Changing a nanobody against a carrier domain, one residue at a time

Target, a carrier domain-containing protein from Gammaproteobacteria (possibly one domain of it): MVNREIVMDYILSCLQDLVKNGVEIKPDSDLVNDLGLESIKVMDLLMMLEDRFDISIPINILLDVKTPAQLMETLLPWLENN

Starting nanobody: QVQLQESGGGLVQAGGSLRLSCAASGNTSGIRIMGWYRQAPGKEREFVAAIKRSGRTKYADSVKGRFTISRDNAKNTVYLQMNSLKPEDTAVYYCASINTGYWGQGTQVTVSS

Folding the sequences together gives this model.
């Protein structure tokens, strides 16, 4: 069973590896503007999540995602329905 | 430390095909997701395709149906079969170990009209 806490914890863990050292990462941090992630790194994050949870997610859902919390919320239906 | 070496790039006419290879060496035990990115002159590097250790794949919309990614886990090698090539596919193609952050040096693909 996958729950919100497990998903959020994994997202934040992946971001610690993708974001420059010394940058504070919070669920409401803007992935691009606050965390400095290039779009390529956001794509990498998605693929790491797909790998971890064995799911496939359309790339276009990233168009509306700006924060780790939004990413988690966007992924939950895919984890429960797919 | 992981080393990634691309090969198979070159010049091809529109409508043609190329197959890129990427061999991983060194400490490869942590590699789970391998992929290809590309960068055309004056543009940002963009995602092309990825394959997970499970065999599950992902493609950019612009290459879907034309490109096929595959892997040979015994050889630690990932392949990108590129069919129906277009001038817009002209770029330097980079192999990446996505979950570990290692990159190859790139191989040039040029598609002439």
């Amino acid at each position: 069973m996958v729950n919100r806490e497990i998903v959020m914890d994994y997202i934040l863990s992946c971001l610690q590896d993708l974001v420059k050292n010394g940058v504070e990462i919070k669920p409401d941090s803007d992935l691009v503007n606050d965390l400095g992630l290039e779009s390529i790194k956001v794509m990498d994050l998605l693929m790491m999540l797909e790998d971890r949870f064995d799911i496939s997610i359309p790339i276009n859902i990233l168009l509306d995602v700006k924060t780790p919390a939004q990413l988690m919320e966007t992924l939950l239906p895919w984890l429960e329905n797919n | 430390q992981v080393q990634l070496q691309e090969s198979g790039g070159g010049l091809v006419q529109a409508g043609g095909s190329l197959r890129l290879s990427c061999a991983a060496s060194g400490n490869t035990s942590g590699i789970r997701i391998m992929g290809w990115y590309r960068q055309a002159p004056g543009k940002e590097r963009e995602f092309v395709a990825a394959i997970k250790r499970s065999g599950r794949t992902k493609y950019a919309d612009s290459v879907k149906g034309r490109f096929t990614i595959s892997r040979d886990n015994a050889k630690n090698t990932v392949y990108l079969q590129m069919n129906s090539l277009k001038p817009e596919d002209t770029a330097v193609y980079y192999c990446a170990s996505i979950n570990t952050g290692y990159w190859g040096q790139g191989t040039q693909v040029t598609v002439s009209s």

The site was largely helical, with hydrophobic target residues (Ile40, Met43, Met47, Met48, Ile59) beside acidic ones (Asp44, Glu50, Asp51) and a loop from Asp54 to Ile57. The binder's Ile33, Tyr37, Phe47 and Ile98 covered much of the hydrophobic surface, while its Arg32, Lys52, Arg56 and Lys58 formed salt bridges. Numbering runs sequentially along each chain and follows no antibody scheme. All structures and effects on binding described here were computed, not measured.

The first variant changed isoleucine 98 to asparagine in the binder's CDR3 loop, and predicted binding was about the same. Isoleucine had rested against the target's Asp44 and Met47; asparagine stayed on Met47 and hydrogen-bonded to Asp44. The new bond may have offset the lost hydrophobic surface. The starting design remained the current lead.

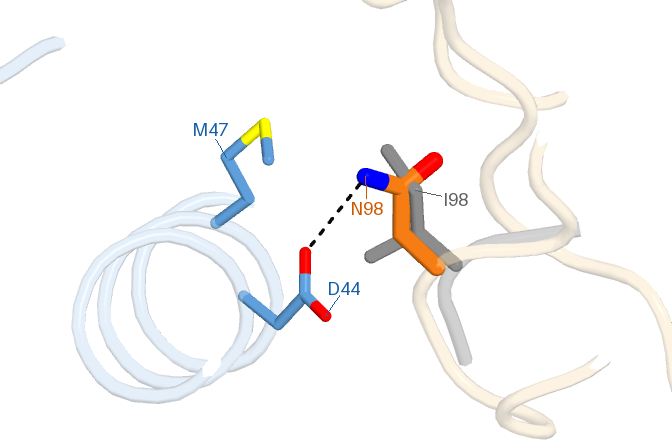
Isoleucine 98 to asparagine near the target's Asp44 and Met47, with the old side chain in gray, the new one in orange and target residues in blue. The close-ups each come from a single predicted structure, whose polar contacts are dashed; the discussion ignores those that don't recur across predictions.

Changing asparagine 99 to proline, also in CDR3, was expected to help. Asparagine had only grazed the target's Met48, whereas proline packed against it, and the binder's Lys52 gained contact with Met47. Proline's nonpolar ring suits a methionine neighbor and may also have steadied the loop. This variant became the current lead.

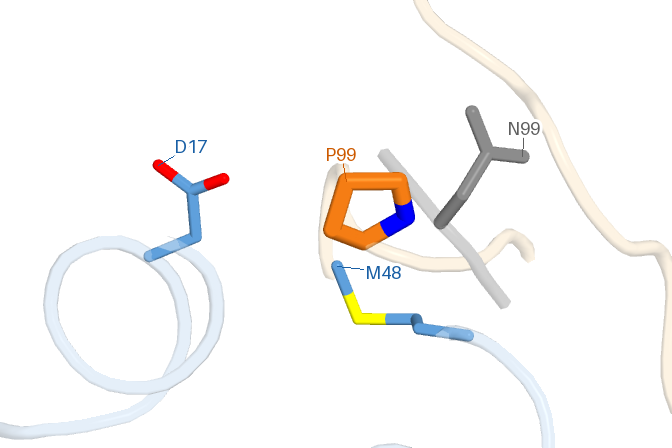
Asparagine 99 to proline, with the target's Asp17 and Met48.

With lysine 58 changed to tyrosine in CDR2, predicted binding was much weaker. Lysine had lain along the target's Met47, Glu50 and Ile59, forming a salt bridge with Glu50 and a hydrogen bond to the Ile57 backbone. Tyrosine offers neither that charge nor that flexibility, but the variant could not be placed reliably on the target, so the cause is uncertain. Lysine stayed.

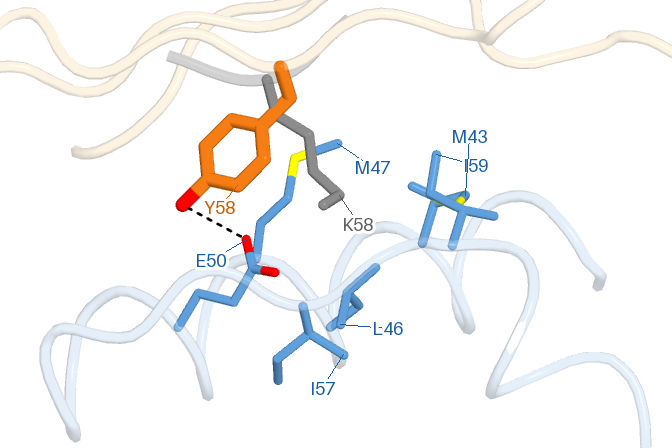
Lysine 58 to tyrosine, with the target's Met43, Leu46, Met47, Glu50, Ile57 and Ile59.

Changing glycine 101 to arginine in CDR3 strengthened predicted binding. Glycine had made no lasting contact, while arginine reached the backbone of the target's Asp17 with a hydrogen bond. The binder's Pro99 also settled against Asp44, Thr100 against Ile40 and Arg32 against Asp51, although Ile33, Tyr37 and Ala50 lost contacts. The benefit may have come from this wider rearrangement. The current lead now carried Pro99 and Arg101.

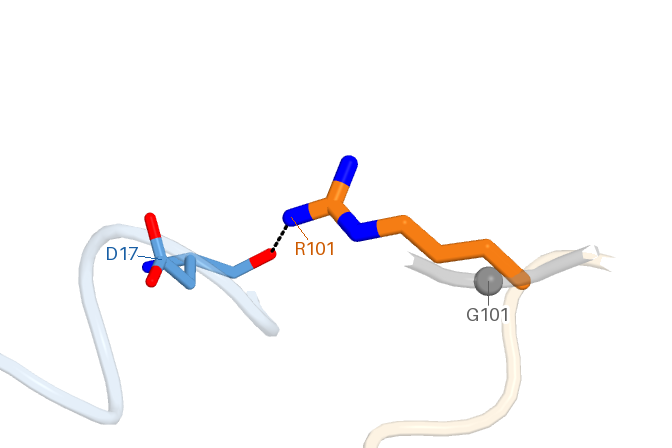
Glycine 101 to arginine, with the target's Asp17.

Changing lysine 52 to leucine in CDR2 was expected to hurt. Both side chains lay against the target's Glu50 and Asp51, but leucine gave up the salt bridge to Glu50 and found no new partner, which probably explains the loss. The change was dropped.

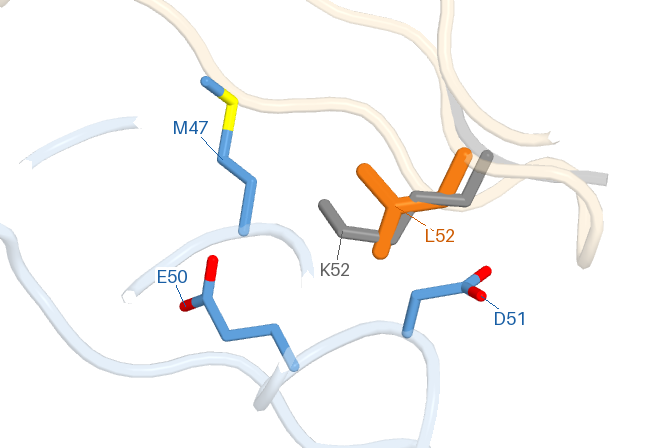
Lysine 52 to leucine, with the target's Met47, Glu50 and Asp51.

When proline 99 was changed to phenylalanine, predicted binding became far weaker. The larger ring kept contact with the target's Met48 but lost Asp44, and the binder's Thr100 left Ile40 while Lys58 left Met47. Small gains at framework residues Tyr37 and Arg45 did not compensate. A compact residue seemed to seat this loop better, and proline was kept.

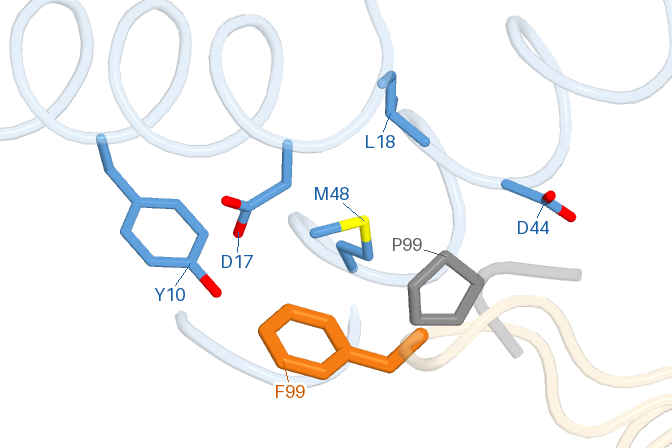
Proline 99 to phenylalanine, with the target's Tyr10, Asp17, Leu18, Asp44 and Met48.

Changing arginine 56 to isoleucine in CDR2 weakened predicted binding. Arginine had engaged the target's loop, packing on Asp54 and Ile55, forming a salt bridge with Asp54, and hydrogen-bonding to its backbone and to Ser56. Isoleucine, short and nonpolar, merely brushed Asp54. The current lead was unchanged.

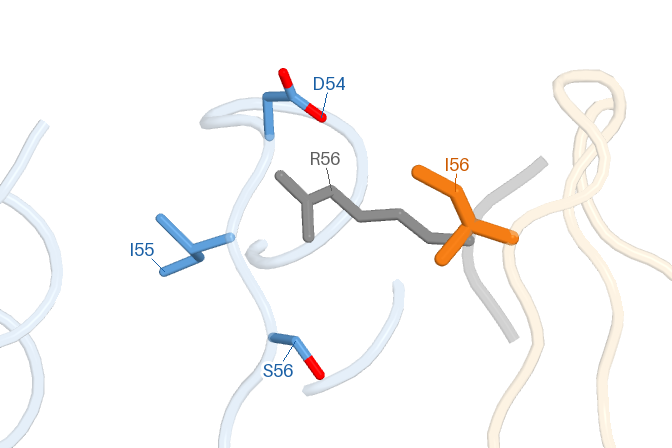
Arginine 56 to isoleucine, with the target's Asp54, Ile55 and Ser56.

Changing arginine 56 to tyrosine was expected to hurt. Tyrosine touched and hydrogen-bonded to the target's Ser56 but lost Asp54 and Ile55, and the binder's Lys52 traded its Glu50 salt bridge for a backbone hydrogen bond. Together, these replacements suggested that the loop wants arginine's reach and charge, so arginine stayed.

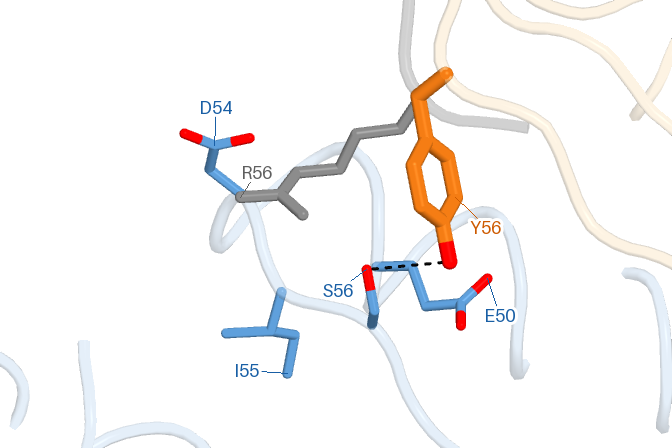
Arginine 56 to tyrosine, with the target's Glu50, Asp54, Ile55 and Ser56.

Predicted binding fell sharply when lysine 58 was changed to isoleucine, and no dependable pose emerged. In the current lead, lysine also touched the target's Leu46. Isoleucine might suit such hydrophobic neighbors, but like tyrosine it could not supply the charged tip that held Glu50 and the Ile57 backbone. That is a plausible shared cause, and lysine was retained.

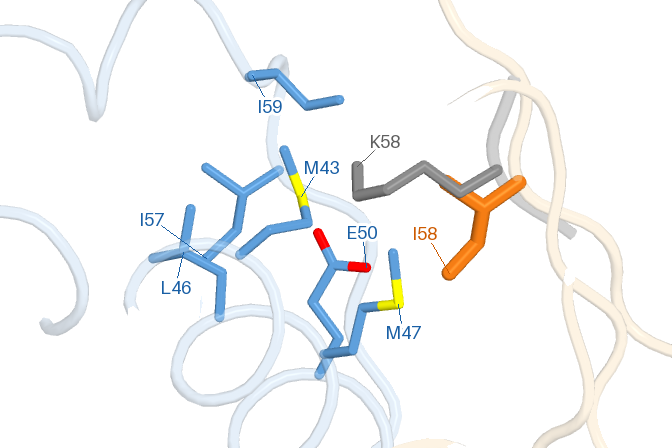
Lysine 58 to isoleucine, with the target's Met43, Leu46, Met47, Glu50, Ile57 and Ile59.

The variant changing arginine 32 to asparagine in CDR1 had weaker predicted binding. Packing and a salt bridge with the target's Asp51 gave way to a neutral hydrogen bond. The binder's Lys52 also lost its salt bridge, and Arg56 loosened on Asp54, so Arg32 may have helped hold the whole acidic edge. It was kept.

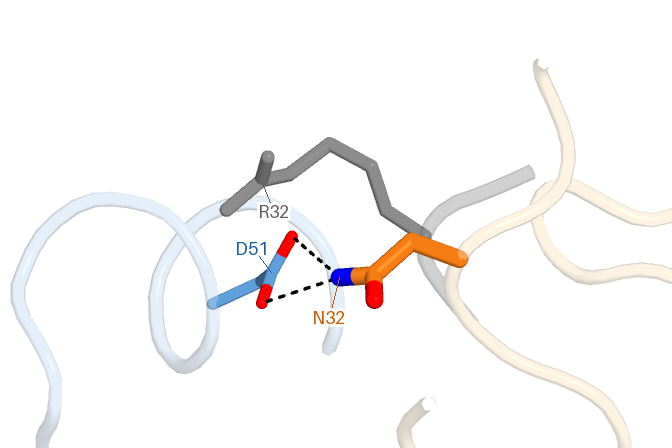
Arginine 32 to asparagine, with the target's Asp51.

Changing arginine 53 to glycine in CDR2 left predicted binding essentially level. This arginine had no steady partner, suggesting that positive charge matters little unless it is well placed. The glycine backbone hydrogen-bonded to the target's Asp51, while the binder's Arg32 lost packing there. The change was not adopted.

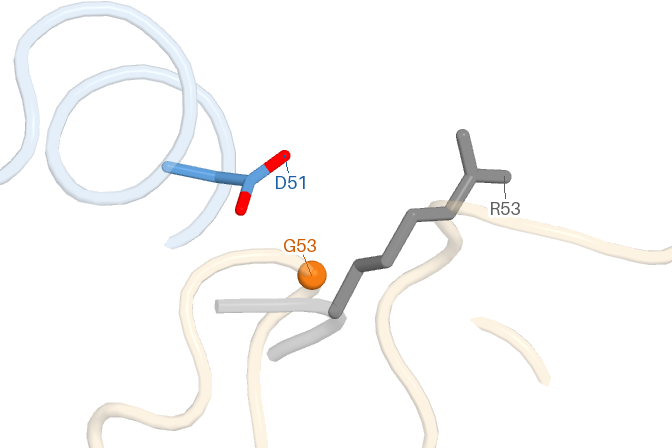
Arginine 53 to glycine, with the target's Asp51.

Changing threonine 100 to tyrosine in CDR3 was expected to hurt. Threonine had packed on the target's Ile40 and Asp44, hydrogen-bonding to Asp44 through its side chain and to Lys41 and Asp44 through its backbone. Tyrosine held no steady contact, and the binder's Pro99 left Asp44 as well. The ring was probably too large for this close approach, and threonine stayed.

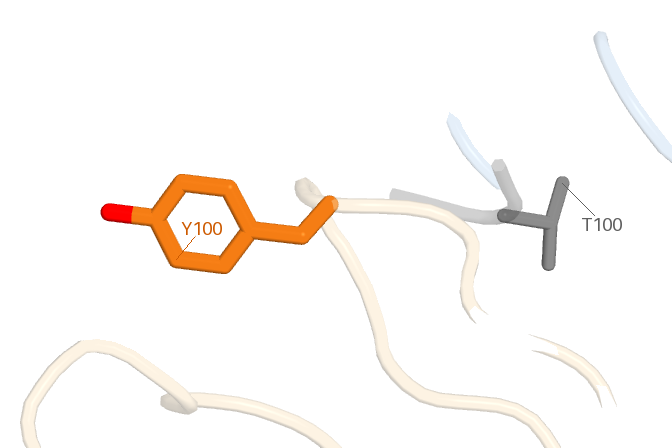
Threonine 100 to tyrosine, with the old binder laid onto the new pose and no target residue near enough to draw.

After lysine 52 was changed to phenylalanine, predicted binding was much stronger. Like leucine, phenylalanine gave up the Glu50 salt bridge while staying against the target's Glu50 and Asp51, but it also reached Met47. The binder's Arg56 shifted its hydrogen bonds from Asp54 and Ser56 to the backbones of Glu50 and Ile55. A broad aromatic face on methionine may have more than repaid the lost charge, as leucine could not. Phe52 joined Pro99 and Arg101 in the current lead.

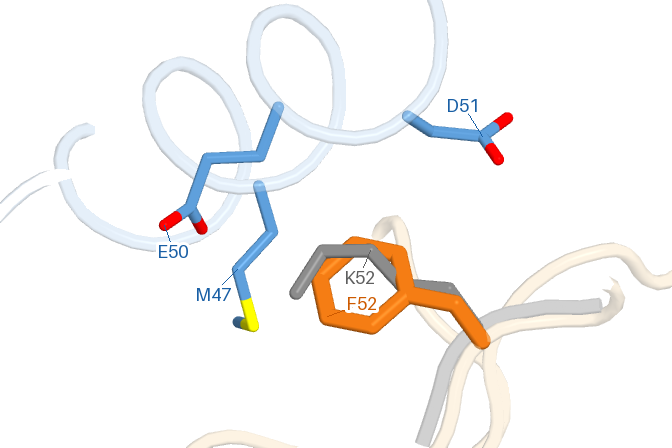
Lysine 52 to phenylalanine, with the target's Met47, Glu50 and Asp51.

Changing serine 29 to aspartate in CDR1 made little difference to predicted binding. Neither residue contacted the target steadily, so the added negative charge probably sat too far from the acidic patch to matter. Serine remained.

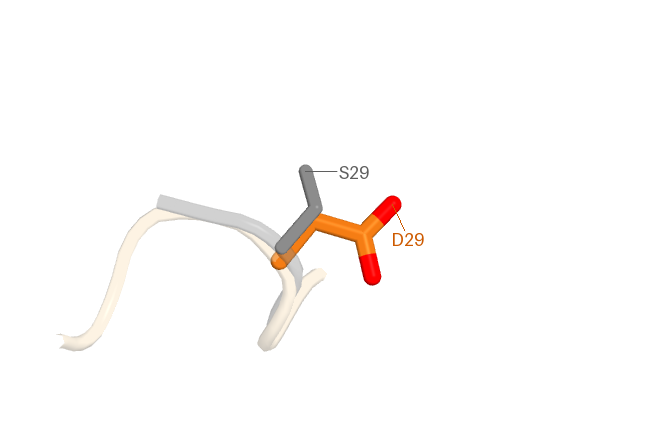
Serine 29 to aspartate, with no target residue near enough to draw.

Predicted binding stayed much the same when serine 54 was changed to glycine in CDR2. Serine had only skimmed the target's Asp54, so losing that touch apparently cost little. The current lead stood.

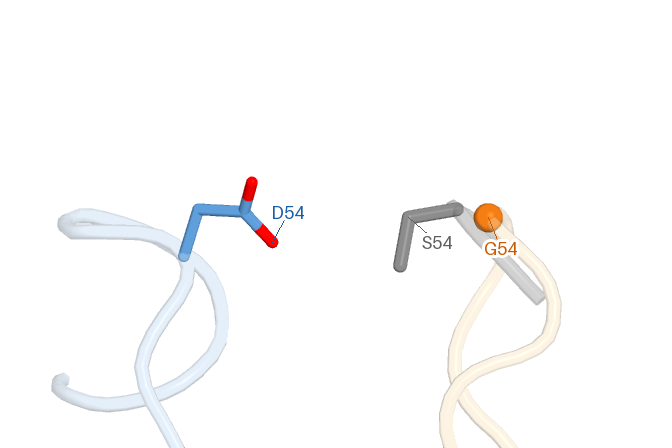
Serine 54 to glycine, with the target's Asp54.

Changing alanine 50 to glutamine in CDR2 was expected to hurt badly, and the model gave no trustworthy pose. Alanine had made only light contact with the target's Met47, around which several binder residues gathered. A longer, polar side chain may have crowded that hydrophobic center, though no pose confirmed this. Alanine was kept.

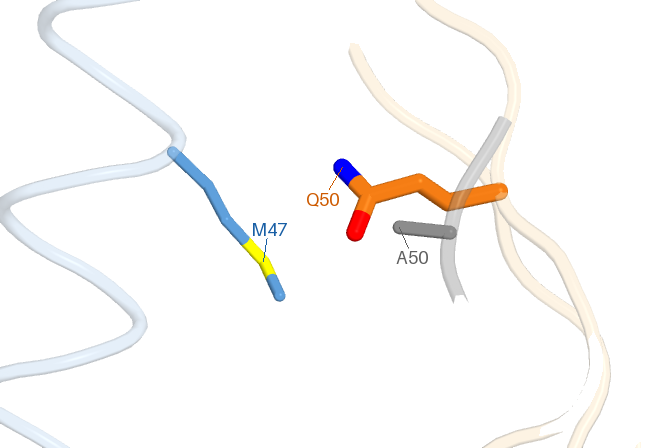
Alanine 50 to glutamine, with the target's Met47.

Changing threonine 100 to tyrosine, now alongside Phe52, again weakened predicted binding. Threonine's packing on the target's Ile40 and hydrogen bonds to Asp44 vanished. The binder's Pro99 lost Asp44 and Met48, and Ile98 moved onto them from Met47, suggesting a displaced CDR3. The change was set aside.

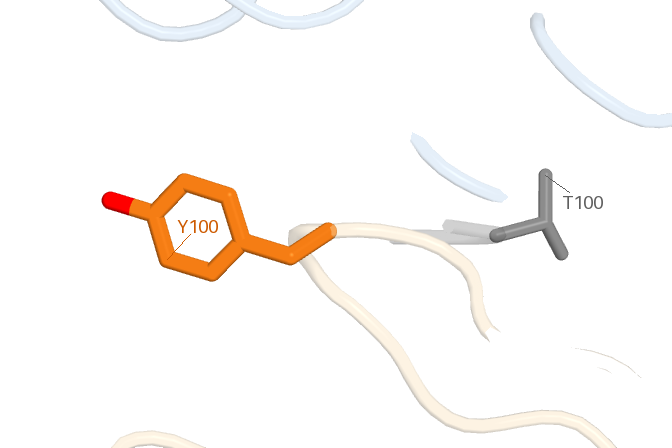
Threonine 100 to tyrosine in the Phe52 design, with the old binder laid onto the new pose and no target residue near enough to draw.

Changing serine 54 to isoleucine had no clear effect on predicted binding. Isoleucine, like serine, barely met the target's Asp54, and the binder's Arg32 lost some packing on Asp51. This peripheral position seemed indifferent to size, and serine stayed.

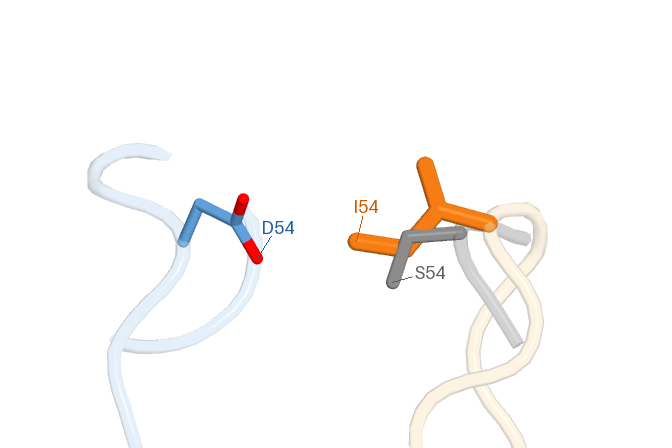
Serine 54 to isoleucine, with the target's Asp54.

The best design overall carried asparagine 99 to proline, glycine 101 to arginine and lysine 52 to phenylalanine. Its interface was modelled with confidence, and its predicted binding was far stronger than that of the starting nanobody.

Final nanobody: QVQLQESGGGLVQAGGSLRLSCAASGNTSGIRIMGWYRQAPGKEREFVAAIFRSGRTKYADSVKGRFTISRDNAKNTVYLQMNSLKPEDTAVYYCASIPTRYWGQGTQVTVSS

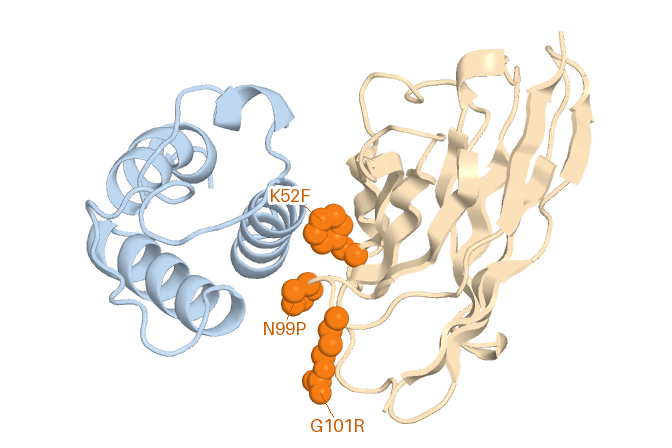
The final complex, with the target in pale blue, the binder in pale orange and the side chains that differ from the start as orange spheres.

The predictions favor a binder that surrounds the target's Met47 with nonpolar surface and meets the neighboring acids with long, positive side chains. Binder residues Ile33, Phe47, Phe52 and Ile98 covered Met47, with Tyr37 and Arg45 on Ile40, though of these only positions 52 and 98 were varied. Position 52 did best with an aromatic ring. Arg32, Arg56 and Lys58 paired with the target's Asp51, Asp54 and Glu50 respectively, and Lys58 was the least forgiving. In CDR3, compact Pro99 and small, hydrogen-bonding Thr100 suited the target's Met48, Asp44 and Ile40. Arg101 was also favored, although its Asp17 contact was not evident in the final interface, leaving its role uncertain.

The predictions argue against neutral residues at binder positions 32, 56 and 58, leucine at 52, large rings at 99 or 100, and a long polar side chain at 50. Positions 29, 53 and 54 tolerated the changes tried but offered no computed gain.